# Reading a nanobody interface on a YgjP-like protein

The target, a bacterial YgjP-like metallopeptidase domain-containing protein: MTPKKMNIKKDYNYNEFKAEVNRWVEKIKVRPRQLRIQAMKKKWASCSSQGRICFSTDLLKEPRDFQEYVIVHELLHLQIPNHGRLFKSLMSAYLPDWGNILKQRNTNLEREI

The starting binder, a nanobody (VHH): EVQLVESGGGLVQPGGSLRLSCAASGFTISDYRMAWFRQAPGKEREFVAESVVGYGPEYGASVVGRFTMSRDDSKNTVYLQMNSLRAEDTAVYYCAAARIIWEPGEYDYWGQGTLVTVSS

In silico complex, binder last:
């Protein structure tokens, strides 16, 4: 197989997204074991109990506020496995506008976050 | 300045044991994933062990069951206990650290290495 060279524009998008994730990792003070970006059709992201988080390549094509919502949402699962009151309280603390972001995406209810 | 300094390497007979140390300075190991790698002459660098706070340690297939990685946060040091050593364990052993990993094997900081020689 020839050496893998990412498209310059694609590399820029990946690097910018990775930088955003890294910034949130530092802000929330979590310790993911590994972060990945890969093709996913049923979900925007996933988080294993072993701290492995994967983001869909499709997420990089979405608006920045939705990208940020998905990032914070998945990183909080490293600390809180469910969507109870504590999870929602922390979401609101980090992203006060997260409810409005979700309202704007009603047409995407078929794809889990 | 970030530094990782390995120690504890040396000459040991097959079946013997060694304990390697990696003293970290310039950062707190509790905030970092810490790992051991090794490189034998003429071979690619090989993953040996990884420790991330809050998760169980992981080991390379060639060393699982024989090597144990541990942390001592009070000394800002990680260890590699190597038991049942074999000739094929001969290598320079490197300590590595990263805060966030996107690509396997990509670590931000590397030590200079300590030589382990397993020979009769």
């Amino acid at each position: 197989m020839t050496p893998k060279k990412m498209n310059i524009k694609k590399d820029y998008n990946y690097n910018e997204f990775k930088a955003e994730v890294n910034r949130w990792v530092e802000k929330i003070k979590v310790r993911p074991r590994q972060l990945r970006i890969q093709a996913m059709k049923k979900k925007w992201a996933s988080c294993s109990s072993q701290g492995r988080i994967c983001f869909s390549t499709d997420l990089l094509k979405e608006p920045r506020d939705f990208q940020e919502y998905v990032i914070v949402h998945e990183l909080l699962h490293l600390q809180i496995p469910n969507h109870g009151r504590l999870f929602k309280s922390l979401m609101s603390a980090y992203l006060p506008d997260w409810g409005n972001i979700l309202k704007q995406r009603n047409t995407n209810l078929e794809r889990e976050i | 300045e970030v530094q990782l300094v390995e120690s504890g390497g040396g000459l040991v007979q097959p079946g013997g044991s060694l304990r390697l140390s990696c003293a970290a300075s310039g950062f707190t190991i509790s905030d970092y994933r810490m790992a051991w790698f090794r490189q034998a002459p003429g071979k690619e660098r090989e993953f040996v062990a990884e420790s991330v706070v809050g998760y169980g340690p992981e080991y390379g297939a060639s060393v699982v069951g024989r090597f144990t990685m541990s942390r001592d946060d009070s000394k800002n040091t990680v260890y590699l206990q190597m038991n049942s050593l074999r000739a094929e364990d001969t290598a320079v052993y490197y300590c590595a650290a990263a805060r966030i990993i996107w690509e396997p094997g990509e670590y931000d900081y590397w030590g200079q290495g300590t030589l382990v020689t397993v020979s009769s």

The site spans a helical face of the target (K18, V21, N22, V25, E26), neighboring strands (Q34 to I37, R52, F55) and loops (R31 to R33, Q50). The nanobody's CDR1 and CDR2 loops face the arginine-rich region around target R33, while CDR3 reaches the helix and the strand beside it.

All structures and binding effects here come from computation, not measurement. Numbering runs sequentially along each chain, with no antibody scheme. Each trial makes a substitution in the binder and is compared with the incumbent, the best design so far.

## Around the three CDR loops

Could S30A give the binder a tighter hold on the target? No, the predicted hold stays similar. In CDR1, S30 hydrogen-bonds through its backbone to target R31, whereas alanine only grazes that residue, and binder V52 also slips off target R33. These contacts appear to matter little, and the starting design remains the incumbent.

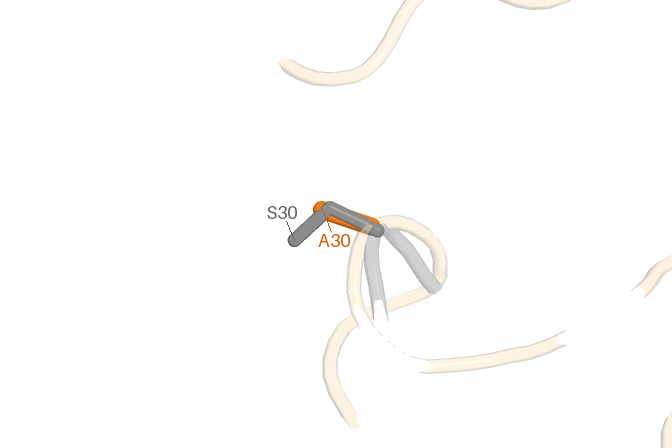
S30A, with no target residue near enough to draw; close-ups show the old side chain in gray, the new one in orange and target residues in blue. Throughout, dashed lines are the polar contacts of just the one model drawn; only those that persist from model to model count as bonds in the text.

Does W102E make a better binder, a worse one or an equivalent one? A far worse one, by prediction. This CDR3 tryptophan lies against target K18, V21, L35, R36 and I37 and hydrogen-bonds to N22. With glutamate, the model finds no reliable way to seat the binder. A small charged group probably cannot replace a broad ring bridging helix and strand.

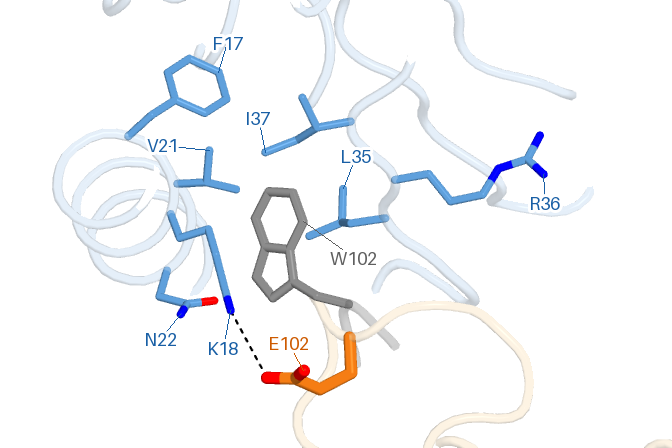
W102E with target F17, K18, V21, N22, L35, R36 and I37.

Does V52F help or hurt? It is predicted to help. Valine in CDR2 touches only target R33, but phenylalanine reaches R31 too, and binder Y55 gains a hydrogen bond to the backbone of target R33. Aromatic faces suit the long stems and flat charged tips of arginines, which may explain the gain. V52F joins the incumbent.

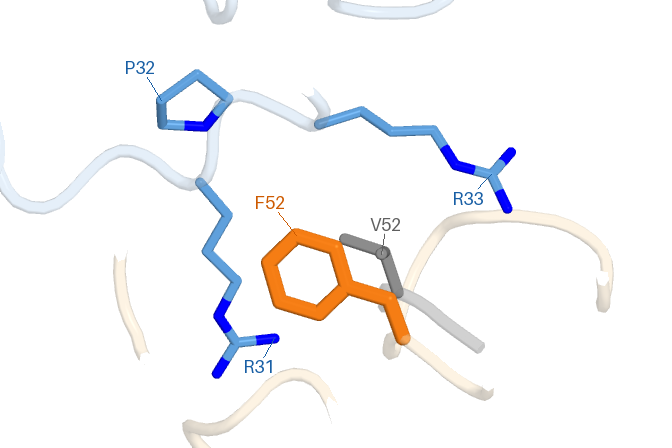
V52F with target R31, P32 and R33.

Before I100Y goes on an order sheet, does it hurt binding? No, it is expected to be essentially neutral. Tyrosine keeps this CDR3 position's contact with target N22 and V25, and both touches and hydrogen-bonds to E26. Backbone hydrogen bonds also appear from binder S30 to target R31 and from binder W102 to target R36. The additions bring no clear benefit, so isoleucine stays.

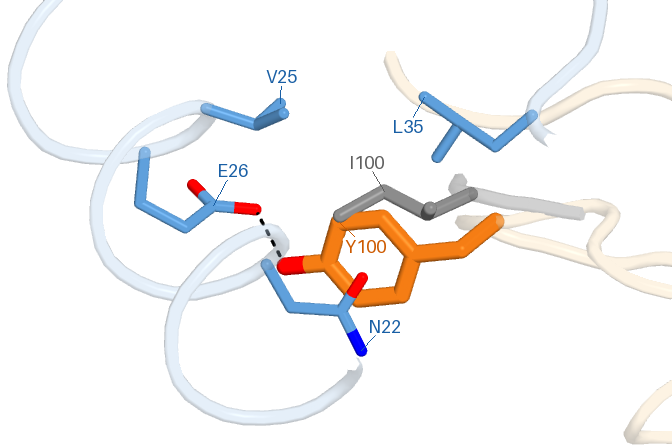
I100Y with target N22, V25, E26 and L35.

## CDR2 and CDR1 at the target's arginines

Should Y55R be considered a gain-of-binding variant? No, it loses predicted binding. Y55 in CDR2 rests on target R33, Q50 and G51 and hydrogen-bonds to the backbone of R31 and R33. Arginine bonds to the Q50 backbone instead, but brings positive charge close to target R33, while binder R99 ends up near target R31. Binder G56 loses its backbone hydrogen bond to target R33, and binder E58 loses its packing there and its salt bridge to target R52. Repulsion probably compounds the loss of the ring.

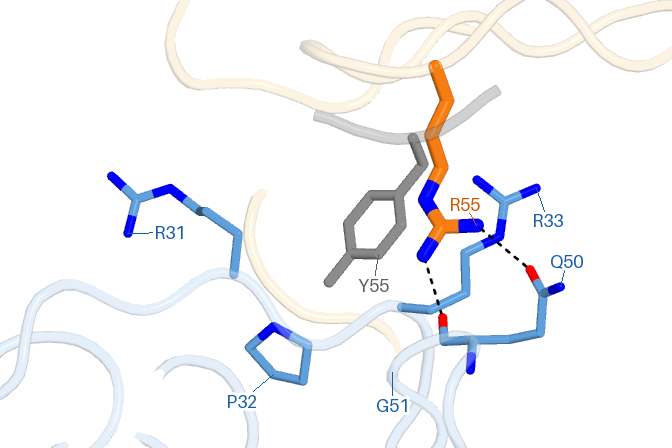
Y55R with target R31, P32, R33, Q50 and G51.

How should Y55L compare with the incumbent? Binding is likely to be severely impaired. Leucine is hydrophobic but has neither tyrosine's flat ring nor its hydroxyl, and no dependable bound arrangement emerges. Hydrophobicity alone seems insufficient here.

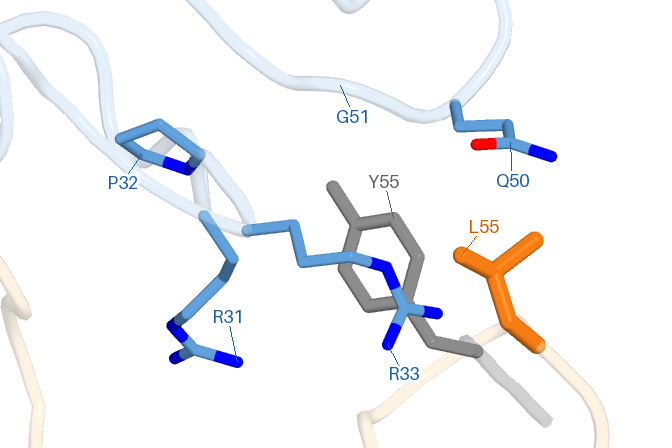
Y55L with target R31, P32, R33, Q50 and G51.

Could Y55F tighten the binder's hold? No, the modelled hold is looser. Phenylalanine still lies against target R33, Q50 and G51, but the hydrogen bonds to the R31 and R33 backbone disappear. Because only the hydroxyl is removed, this is good evidence that it contributes beyond the ring's packing.

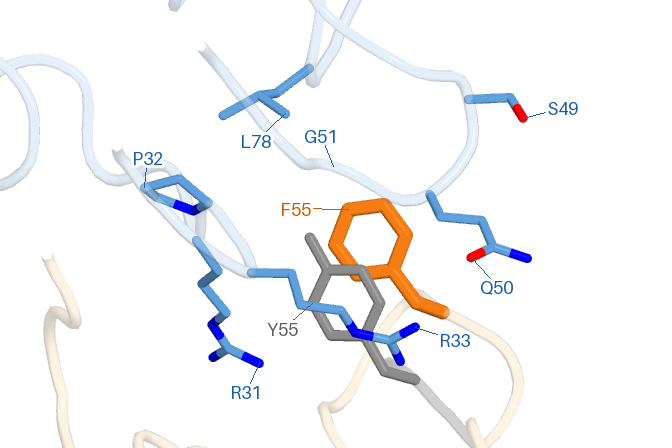
Y55F with target R31, P32, R33, S49, Q50, G51 and L78.

Is the E58Y binder better, worse or equivalent? Equivalent, as computed. Tyrosine preserves this CDR2 position's packing on target R33 but gives up the salt bridges to target R33 and R52, and binder G56 loses its backbone hydrogen bond. Either those interactions are worth little or the ring compensates for them. The incumbent keeps E58.

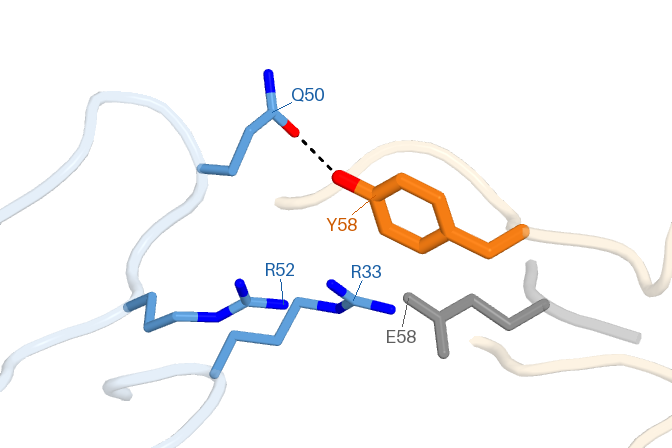
E58Y with target R33, Q50 and R52.

Does F52E help or hurt? The prediction is that it hurts. An acid might seem a natural partner for target R31 and R33, yet glutamate hardly reaches the residues that phenylalanine covers. Binder Y55 and G56 lose their hydrogen bonds to target R33, and Y55 lifts off target G51. The ring at 52 may therefore also support its CDR2 neighbors.

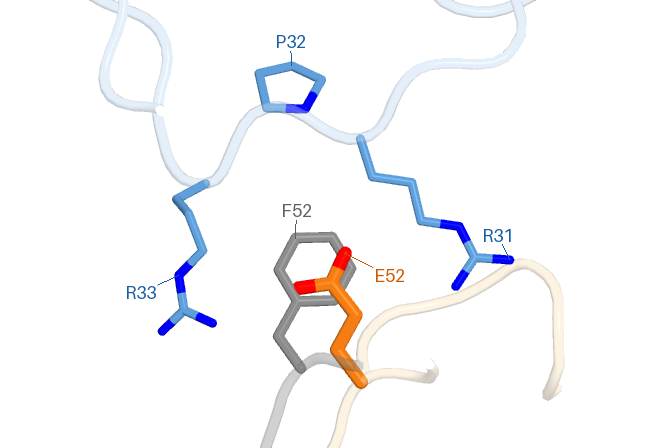
F52E with target R31, P32 and R33.

Would ordering the binder with R33L mean sacrificing binding? Yes, predicted binding suffers. The binder's R33, in CDR1, hydrogen-bonds to the backbone of the target's R33, which leucine merely brushes. Binder Y55 also loses its hydrogen bonds to the target backbone. New contacts from binder S30, F52 and I100 to target R31, P32 and L35, respectively, do not make up the difference, suggesting that the backbone bonds matter more.

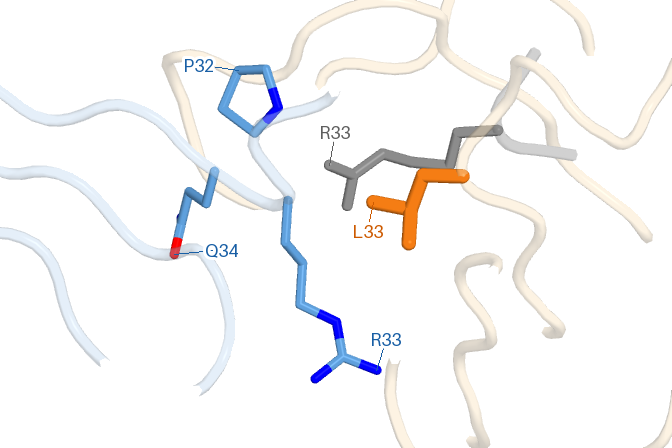
Binder R33L with target P32, R33 and Q34.

Does F52G count as a gain-of-binding variant? No, it is expected to lose binding. Without a side chain, position 52 no longer covers target R31 and R33 or makes any lasting contact. Binder Y55 loses its hydrogen bonds and its contact with target G51, and binder R99 sits near the like charge of target R31. As with glutamate, removing the ring seems to unsettle Y55.

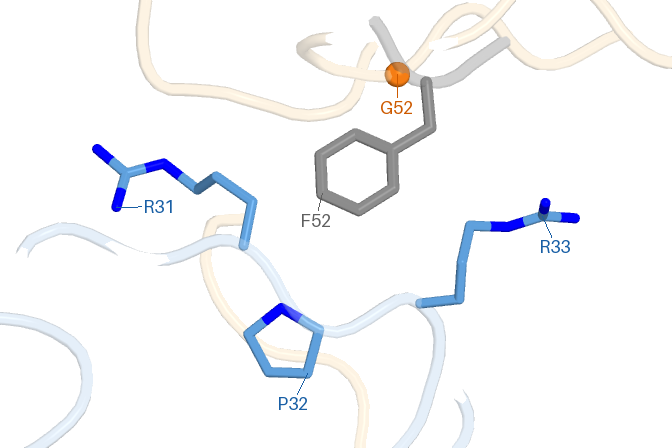
F52G with target R31, P32 and R33.

What outcome is expected for Y55E relative to the incumbent? Binding is likely to be greatly weakened. Glutamate forms a salt bridge with target R33 at the price of tyrosine's packing and hydrogen bonds. Binder G56 loses its bond to target R33, while binder E58 loses its packing there and its salt bridge to target R52. Matching the charge appears a poor substitute for fitting the surface.

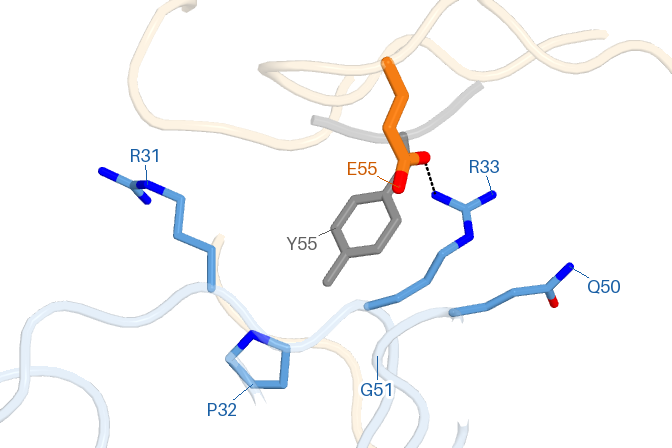
Y55E with target R31, P32, R33, Q50 and G51.

Could Y55D give a firmer grip? No, the predicted grip is weaker. Aspartate likewise trades tyrosine's contacts for a salt bridge with target R33, with the same losses at binder G56 and E58, and binder R99 comes close to target R31. The contacts do not explain why it costs less than glutamate.

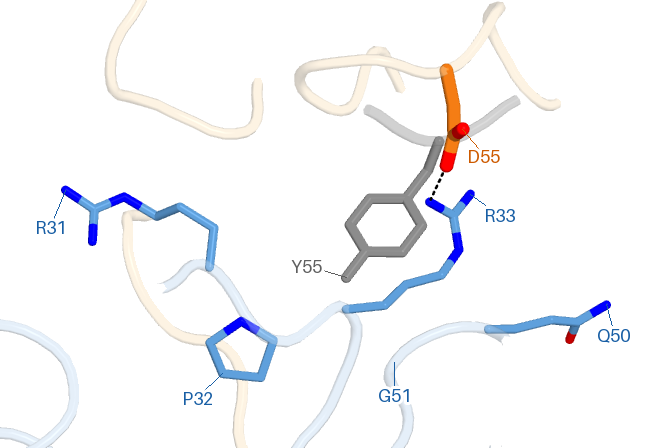
Y55D with target R31, P32, R33, Q50 and G51.

Is Y55N better, worse or equivalent? Worse, according to the model. Asparagine can form hydrogen bonds but seems too short to make tyrosine's, and it scarcely meets target R33. Binder G56 again loses its backbone bond, and binder E58 its salt bridge to target R52. Tyrosine, combining a ring with a polar tip, stays.

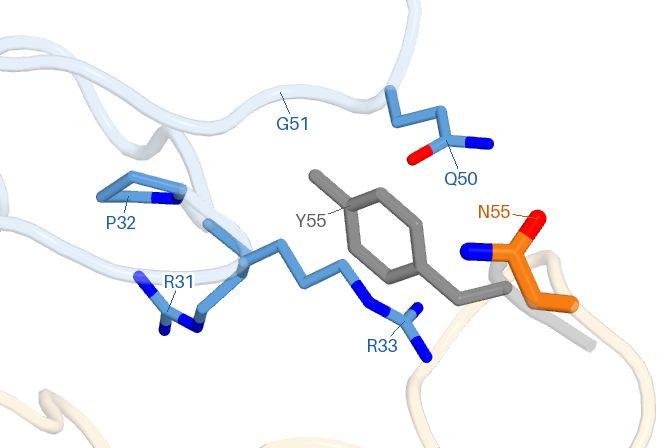
Y55N with target R31, P32, R33, Q50 and G51.

## CDR3 at the strand edge

Does I101F help or hurt? It helps, by prediction. Either residue forms a backbone-to-backbone hydrogen bond with target L35. The change appears at binder E103, which now pairs its own backbone with L35 and lies against target Q34 and R36. Phenylalanine may act indirectly, settling CDR3 along the strand. I101F joins V52F in the incumbent.

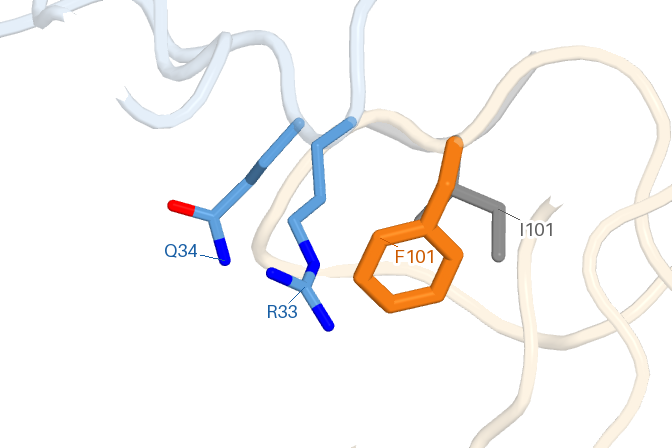
I101F with target R33 and Q34.

## Around target R33

Before G56S is ordered, is there any harm to binding? No, it is actually predicted to help. Serine keeps the backbone hydrogen bond that glycine makes from CDR2 to target R33, and the contacts offer no explanation for the gain. One possibility is that serine makes the loop less flexible. G56S is carried forward.

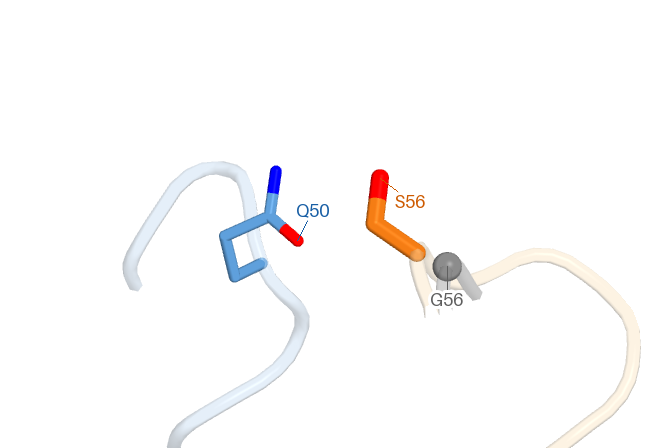
G56S with target Q50.

Should R33Y in the binder be considered a gain-of-binding variant? No, computed binding falls sharply. Tyrosine rests against target R33 but lacks arginine's hydrogen bond to its backbone, and binder Y55 loses its bond to target R31. Binder F101 gains contact with target Q34, and binder E106 a salt bridge with target K18, without rescuing the design. As with leucine, the lost backbone bonds are a plausible cause.

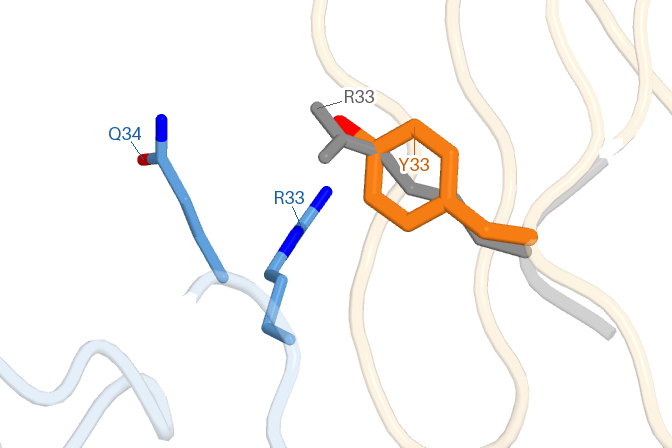
Binder R33Y with target R33 and Q34.

How is F52Y expected to compare with the incumbent? Binding is likely impaired. Tyrosine covers target R31 and R33 just as phenylalanine does, so the contacts leave the loss unexplained. Its hydroxyl gains no hydrogen bond to the target and may be awkward to accommodate. F52 stays.

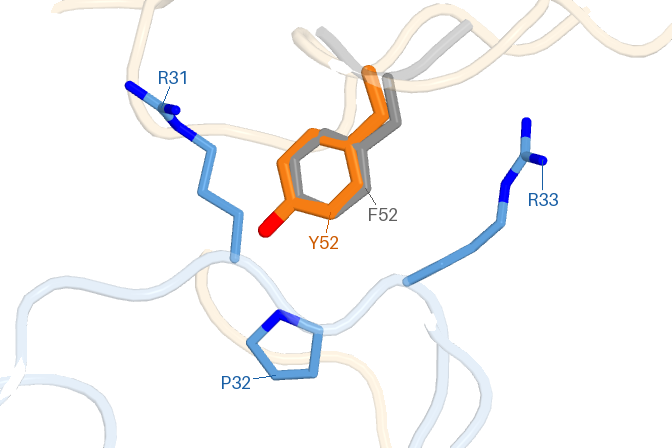
F52Y with target R31, P32 and R33.

## The resulting complex

The best design carries V52F + G56S + I101F. It is predicted to bind far better than the start, with a confidently modelled interface.

Its sequence: EVQLVESGGGLVQPGGSLRLSCAASGFTISDYRMAWFRQAPGKEREFVAESFVGYSPEYGASVVGRFTMSRDDSKNTVYLQMNSLRAEDTAVYYCAAARIFWEPGEYDYWGQGTLVTVSS

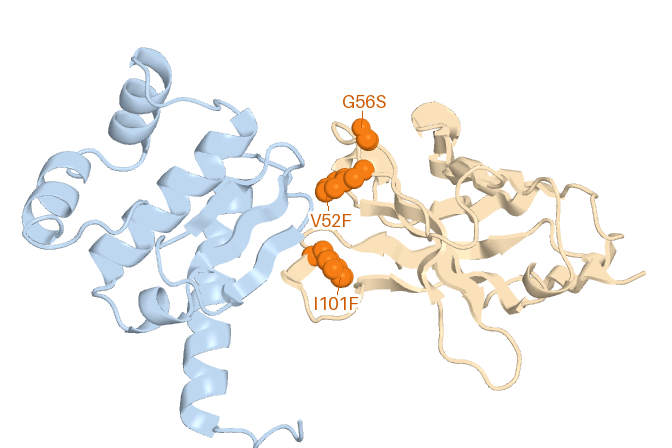
The whole final complex, with the target in pale blue, the binder in pale orange and side chains that differ from the start as orange spheres.

## What this target wants

At the target's R31 to R33 loop, the predictions favor aromatic packing combined with hydrogen bonds to the backbone. In the binder, that means phenylalanine at 52, tyrosine with its hydroxyl at 55, arginine at 33, and serine over glycine at 56.

Between helix and strand, they favor the large ring of binder W102, with phenylalanine at 101 and the backbones of binder F101 and E103 paired with target L35. Binder positions 30, 58 and 100 tolerate the substitutions tried. Salt bridges from binder D31, E50 and R99 to target R31, R33 and E26, respectively, are present in the final model, but their worth is untested.

The predictions argue against replacing the rings at binder 52, 55 or 102 with acids, even beside target arginines. They also disfavor positive charge or a small or aliphatic side chain at 55, glycine or tyrosine at 52, and giving up the hydrogen bond of binder R33 for packing alone.